Researcher: The surface this nanobody covers is a largely hydrophobic helix, with neighbouring loops and strands, on a head-tail adaptor protein from Rhodobacterales.

The target sequence is: MNAFATAMNMIFTDPNMAMDAIWFTGGTGPGVAIRVIRKSSDEITPFGAGRIQSETTQIDARVADMPTPASGDQIRIGQEDFILQGDPKLDRERLIWTLNTRTP

The starting binder is: QVQLQESGGGLVQAGGSLRLSCAASGYTSSDVFMGWYRQAPGKEREFVAAILFGGRIMYADSVKGRFTISRDNAKNTVYLQMNSLKPEDTAVYYCAALDLRDNYKFYWGQGTQVTVSS

Modelled complex:
Amino acid sequence: MNAFATAMNMIFTDPNMAMDAIWFTGGTGPGVAIRVIRKSSDEITPFGAGRIQSETTQIDARVADMPTPASGDQIRIGQEDFILQGDPKLDRERLIWTLNTRTP
Amino acid sequence: QVQLQESGGGLVQAGGSLRLSCAASGYTSSDVFMGWYRQAPGKEREFVAAILFGGRIMYADSVKGRFTISRDNAKNTVYLQMNSLKPEDTAVYYCAALDLRDNYKFYWGQGTQVTVSS
């Protein structure tokens, strides 16, 4: 396992950096349990007169856990639902998806 | 961009100790993974130790109990205290950092040589 893959495994298994989620292809079926990192607007550059609550949320997931993400898929984190929108983005090592999402 | 500078390597007899330092410059982020990897001649670079964002510390099994990683957040510097050194610890030691906000870009230092004589 190369150095980048080793670091990703540590990060995505860390209970403080990553969280449990369920991925639903097309929003149907039983879903697949995965580990994700949620990027909140508080950790992104503020807008205007201060922090703005964004209706878009970025979610990161490992390719090994989510091999075929597509626009319209759903991710559930606890009681919150997120709908993937646009094309998922791969990192340079092609091991991590970055997913733009909206609330339903 | 993040830049990393290692120091503290050298030649030491088996059983001895060394302390490595890695100073990070550029921007700082609370989402940074920082750690140490090493590469012996003819081998792949292998994980040694890391500090994650939340303060969780991880060690490779081969160094547990002998090496201690620590971080001084005010100086954005990570240290690796290496005790009870063995000839198999001989390698170039690389500091590594990863910033989740920069699309998981992995940064490497230039490396510092550690040589443990028998």
């Amino acid at each position: 396992m190369n150095a980048f893959a080793t670091a990703m495994n540590m990060i995505f298994t860390d209970p403080n950096m990553a969280m449990d989620a369920i991925w639903f292809t097309g929003g149907t079926g039983p879903g697949v349990a995965i580990r994700v990192i949620r990027k909140s607007s508080d950790e992104i550059t503020p807008f205007g007169a201060g922090r703005i609550q964004s209706e878009t949320t970025q979610i990161d997931a490992r390719v090994a856990d989510m091999p075929t993400p597509a626009s319209g898929d759903q991710i559930r984190i606890g009681q919150e639902d997120f709908i993937l929108q646009g094309d998922p983005k791969l990192d340079r090592e092609r091991l991590i998806w970055t997913l733009n999402t909206r609330t339903p | 961009q993040v830049q990393l500078q290692e120091s503290g390597g050298g030649l030491v007899q088996a059983g001895g100790s060394l302390r490595l330092s890695c100073a990070a410059s550029g921007y700082t982020s609370s989402d940074v993974f920082m750690g140490w990897y090493r590469q012996a001649p003819g081998k792949e670079r292998e994980f040694v130790a890391a500090i994650l964002f939340g303060g969780r510390i991880m060690y490779a099994d081969s160094v547990k109990g002998r090496f201690t990683i620590s971080r001084d957040n005010a100086k954005n510097t990570v240290y690796l205290q290496m005790n009870s050194l063995k000839p198999e610890d001989t390698a170039v030691y690389y500091c590594a950092a990863l910033d989740l906000r920069d699309n998981y870009k992995f940064y490497w230092g230039q490396g510092t040589q550690v040589t443990v004589s028998s």

How do they fit together?

Modeller: The structures are predicted, and every verdict on binding is computed from them, not measured. Numbering runs sequentially along each chain, without an antibody scheme. The binder's Phe33 in CDR1, Leu52 in CDR2 and several framework residues lie against the target helix, while CDR3 reaches from the helix to the strands.

Researcher: What does the first trial, Phe33Thr, do?

Modeller: It is predicted to be damaging. Phe33 rests on the target's Ala7, Met10 and Ile11, whereas with threonine the binder cannot be placed reliably. A small polar side chain probably covers this patch poorly.

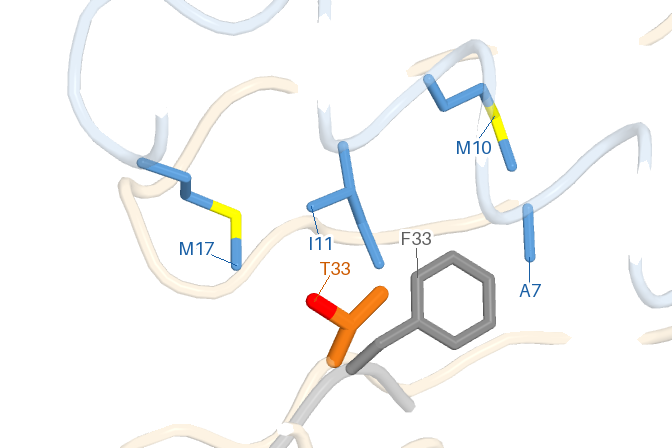
Phe33Thr beside target Ala7, Met10 and Ile11, with the old side chain gray, the new one orange and target residues blue. These views use one predicted model apiece and draw its polar contacts as dashes; a bond that most other predictions lack is treated as absent in the text.

Researcher: And Ala50Leu in CDR2?

Modeller: It is predicted to be tolerated, without a gain, so alanine stays. Leucine keeps the contact with target Met10 and adds Ala7, but hydrophobic contacts lost elsewhere may offset that.

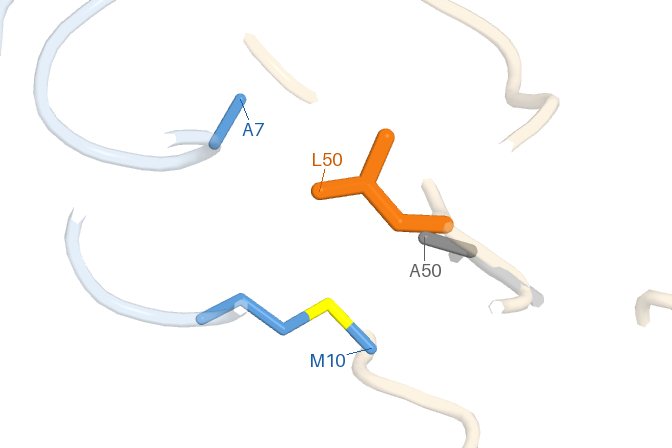
Ala50Leu with target Ala7 and Met10.

Researcher: What about Phe33His?

Modeller: It scores below the starting design. Histidine keeps target Ile11 and reaches Met17 but leaves Ala7 and Met10, and binder Leu100 loses its contacts. This ring seems too polar for the site.

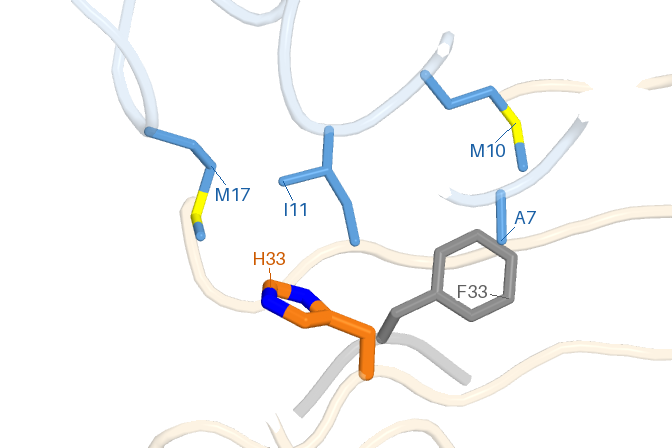
Phe33His with target Ala7, Met10, Ile11 and Met17.

Researcher: How do Met58Asn in CDR2 and Leu100Tyr in CDR3 fare together?

Modeller: They bring a predicted gain and make the best design so far. Asn58 touches target Met10, as methionine does. Tyr100 keeps target Met17 and Ile37 and trades Ile11 for Lys39, while binder Arg56 picks up target Pro15. The longer aromatic side chain may suit the strand, but neither change can be credited alone.

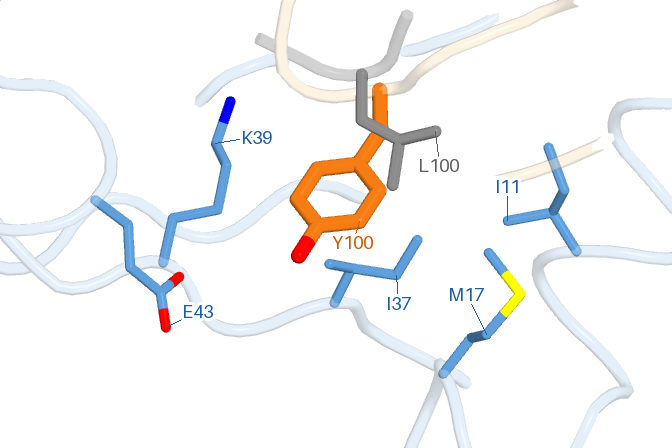
Leu100Tyr with target Ile11, Met17, Ile37 and Lys39.

Researcher: With both carried forward, what does Gly54Asn in CDR2 do?

Modeller: It causes a large predicted loss. Glycine only grazes target Asn16, and asparagine forms a hydrogen bond to Asp14. These contacts do not explain the loss.

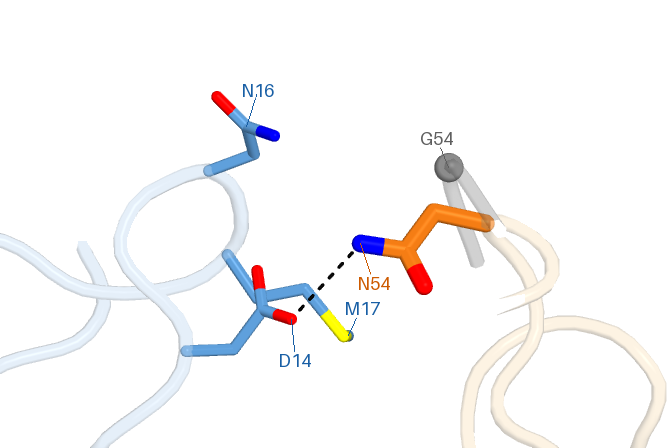
Gly54Asn with target Asp14, Asn16 and Met17.

Researcher: And Phe106Glu in CDR3?

Modeller: That scores far below the best design so far. Phenylalanine covers the target's Ala3, Phe4 and Ala7. Glutamate keeps only Phe4 of those and sits against target Glu93, so lost hydrophobic cover and charge repulsion probably both contribute.

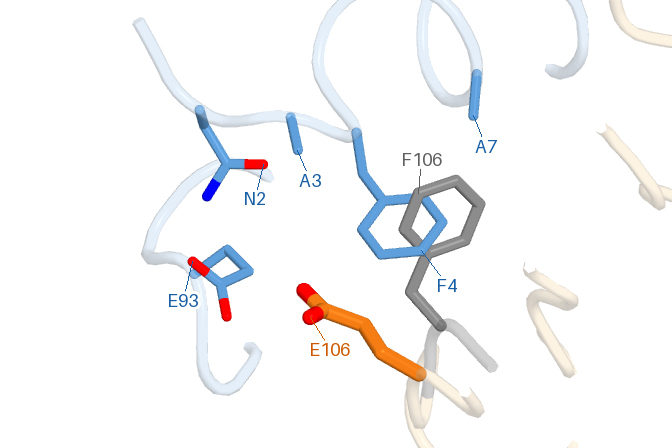
Phe106Glu with target Ala3, Phe4, Ala7 and Glu93.

Researcher: What happens with Leu52Val?

Modeller: The prediction is essentially unchanged, and leucine stays. Valine still meets target Met10, Ile11 and Asp14 but no longer Met17, suggesting that this last contact is dispensable.

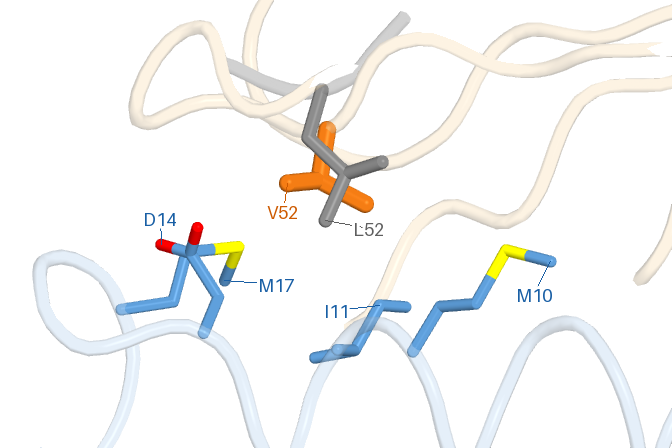
Leu52Val with target Met10, Ile11, Asp14 and Met17.

Researcher: How about Ala50Arg?

Modeller: It is predicted to be severely damaging. Alanine just brushes target Met10, and with arginine no dependable arrangement of the complex emerges. Since leucine fits, the likely trouble is a longer, charged side chain against the hydrophobic helix.

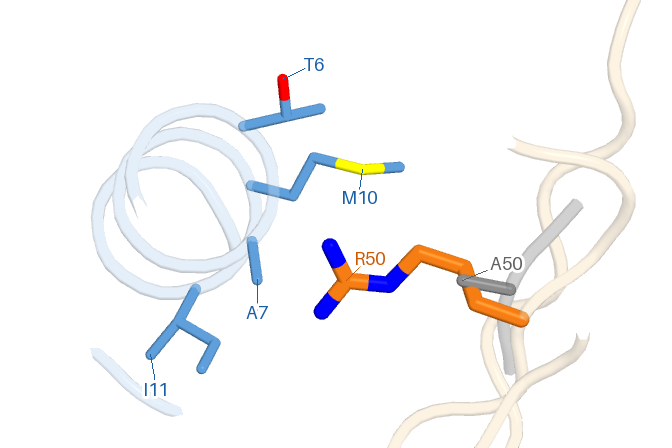
Ala50Arg with target Thr6, Ala7, Met10 and Ile11.

Researcher: What of Tyr100Leu together with Phe106Asp?

Modeller: The pair scores below the best design so far. Leu100 exchanges packing against target Met17, Ile37 and Lys39 for contact with Ile11 and a hydrogen bond from its backbone to Lys39. Asp106 keeps target Phe4 and forms a salt bridge with Arg92, but gives up Ala3 and Ala7. The new polar bonds apparently fail to replace the rings' packing, though the blame cannot be divided.

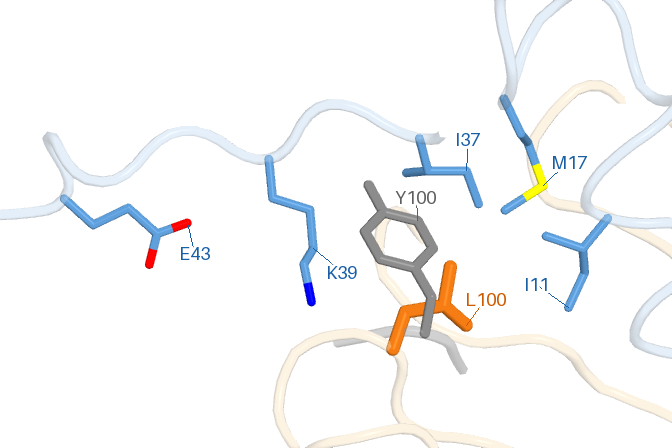
Tyr100Leu with target Ile11, Met17, Ile37 and Lys39.

Researcher: And Phe106Tyr?

Modeller: That is a predicted loss. Tyrosine lies against target Phe4 and hydrogen-bonds to its backbone, but leaves Ala3 and Ala7. Binder Phe33, Phe47 and Leu98 each lose a helix contact too, so accommodating the hydroxyl may shift the wider fit.

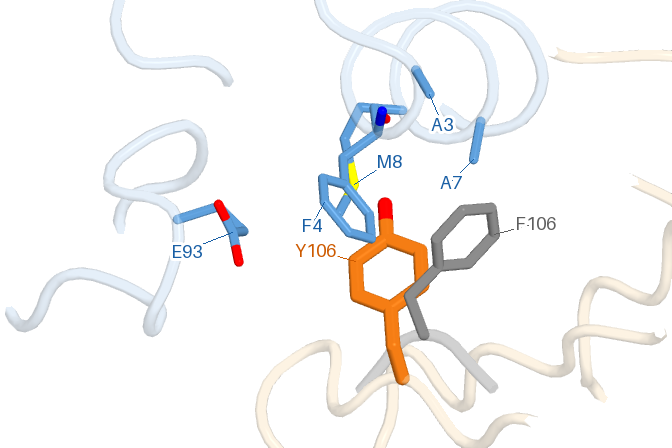
Phe106Tyr with target Ala3, Phe4 and Ala7.

Researcher: What does Phe53Pro in CDR2 do?

Modeller: It is predicted to be advantageous and is carried forward. Phenylalanine only skims target Asp14, Asn16 and Met17, whereas proline settles against Met17, and binder Phe33 gains contact with target Met10. The compact, rigid ring may hold the loop in a shape that suits this surface.

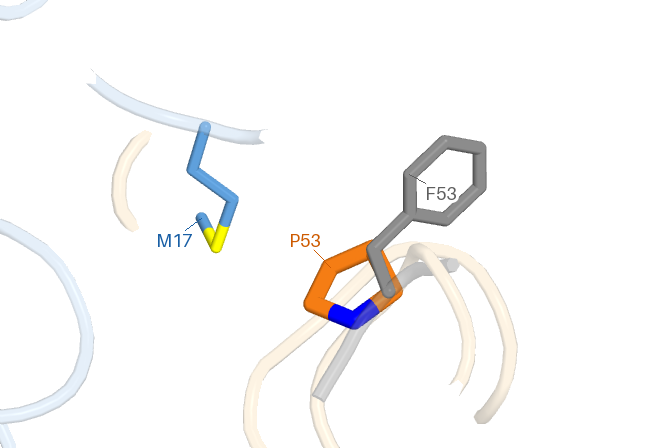
Phe53Pro with target Met17.

Researcher: How does Lys105Arg in CDR3 fare?

Modeller: It scores about level with the best design so far and is not kept. Lysine has no consistent target contact. Arginine comes near the target's Arg92, also positive, at no evident cost.

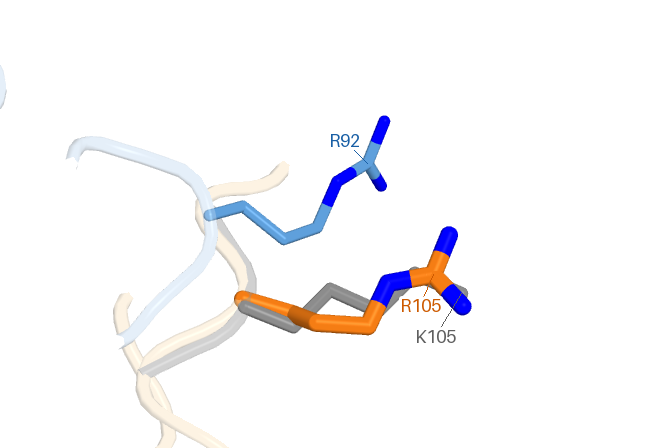
Lys105Arg with target Arg92.

Researcher: What about Phe33Leu with Pro53Thr?

Modeller: Together they are predicted to be damaging. Leu33 keeps target Ala7 and Met10 but loses Ile11, while Thr53 leaves Met17 and finds no stable partner. Either loss of hydrophobic contact could matter, and this trial cannot separate them.

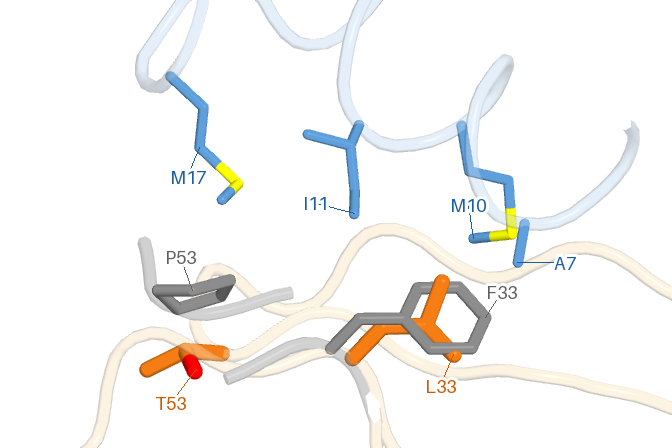
Phe33Leu and Pro53Thr with target Ala7, Met10, Ile11 and Met17.

Researcher: And Tyr104Asp in CDR3?

Modeller: It scores below the best design so far. Tyrosine nestles among the target's Phe4, Phe12 and Ile96 and hydrogen-bonds to Asp60. Aspartate loses all of that and makes only glancing contact with Asp91 and Arg92. A short acid seems ill suited to a hydrophobic site that already holds a negative charge.

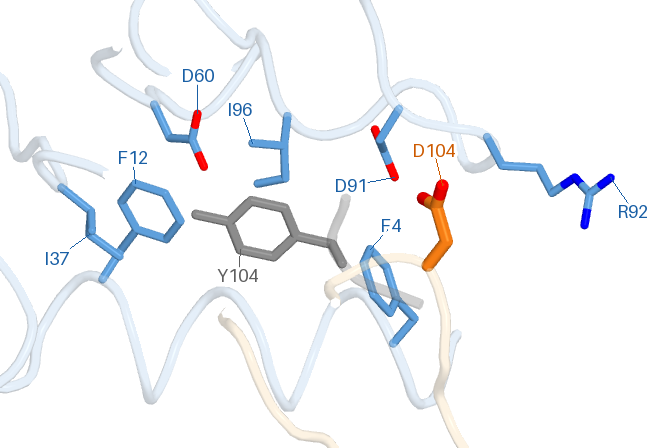
Tyr104Asp with target Phe4, Phe12, Asp60, Asp91, Arg92 and Ile96.

Researcher: What does Gly54Lys do?

Modeller: It scores above the best design so far and is kept. Where glycine hardly reaches target Asn16, lysine lies along Asn16 and Met17. Binder Pro53 also gains target Ile11 and binder Arg56 gains Asp14, although some packing elsewhere is lost. Given the asparagine result, the benefit may come from lysine's long, flexible chain, or its positive charge near Asp14, rather than simply from replacing glycine.

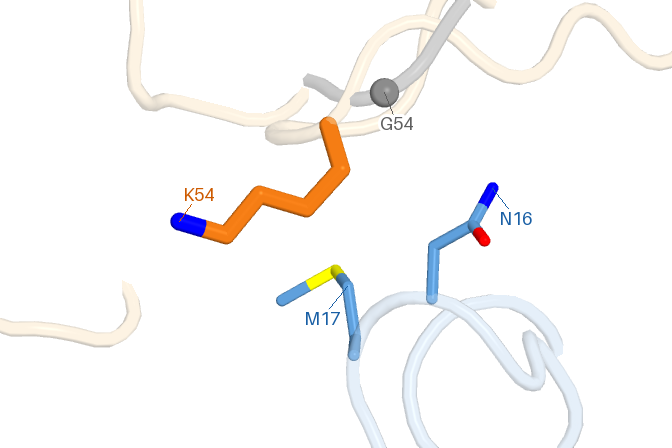
Gly54Lys with target Asn16 and Met17.

Researcher: And Phe33Leu on its own?

Modeller: It is predicted to be tolerated, and phenylalanine stays. Leucine touches the same target residues, Ala7 and Ile11, so hydrophobic bulk appears to matter more than aromaticity. That points toward Pro53Thr as the cause of the earlier paired loss, though the design now also carries Lys54.

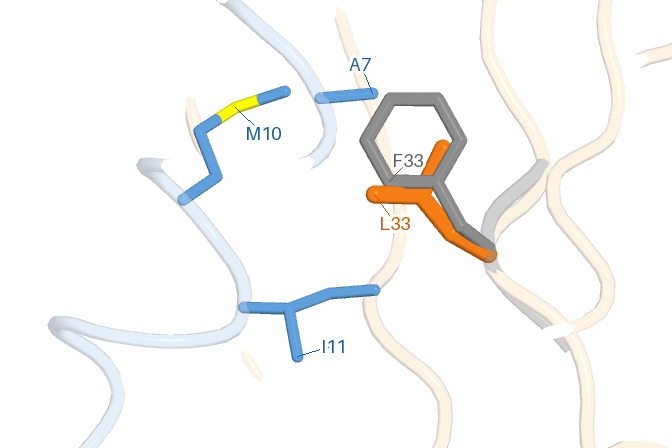
Phe33Leu with target Ala7, Met10 and Ile11.

Researcher: Which design comes out best overall?

Modeller: The one carrying Phe53Pro, Gly54Lys, Met58Asn and Leu100Tyr. It scores far above the start, and its interface is predicted with confidence.

Its sequence is: QVQLQESGGGLVQAGGSLRLSCAASGYTSSDVFMGWYRQAPGKEREFVAAILPKGRINYADSVKGRFTISRDNAKNTVYLQMNSLKPEDTAVYYCAALDYRDNYKFYWGQGTQVTVSS

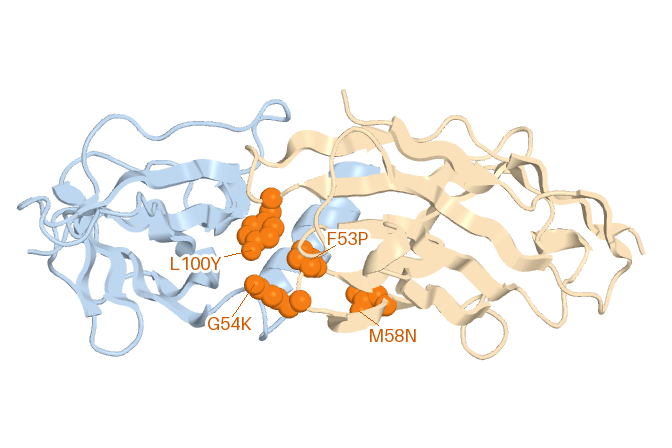
The whole final complex, with the target pale blue, the binder pale orange and side chains that differ from the start as orange spheres.

Researcher: So what does this target want from a binder?

Modeller: The predictions favor hydrophobic cover for its helix: phenylalanine or leucine at binder position 33 and phenylalanine at 106, alongside Tyr37, Phe47, Leu98 and Trp108, which make contact but are not varied. Leucine or valine serves at 52, and alanine or leucine at 50. Toward the strands, they favor Tyr104, with its ring in a hydrophobic site and its hydrogen bond to target Asp60, and Tyr100, whose gain is seen only together with Asn58. Beside the target's Asn16 and Met17, they favor proline at 53 and lysine at 54.

They disfavor threonine or histidine at 33, arginine at 50, asparagine at 54, aspartate at 104, and glutamate or even tyrosine at 106. In these predictions, a new hydrogen bond or salt bridge is a poor trade for hydrophobic packing on the helix.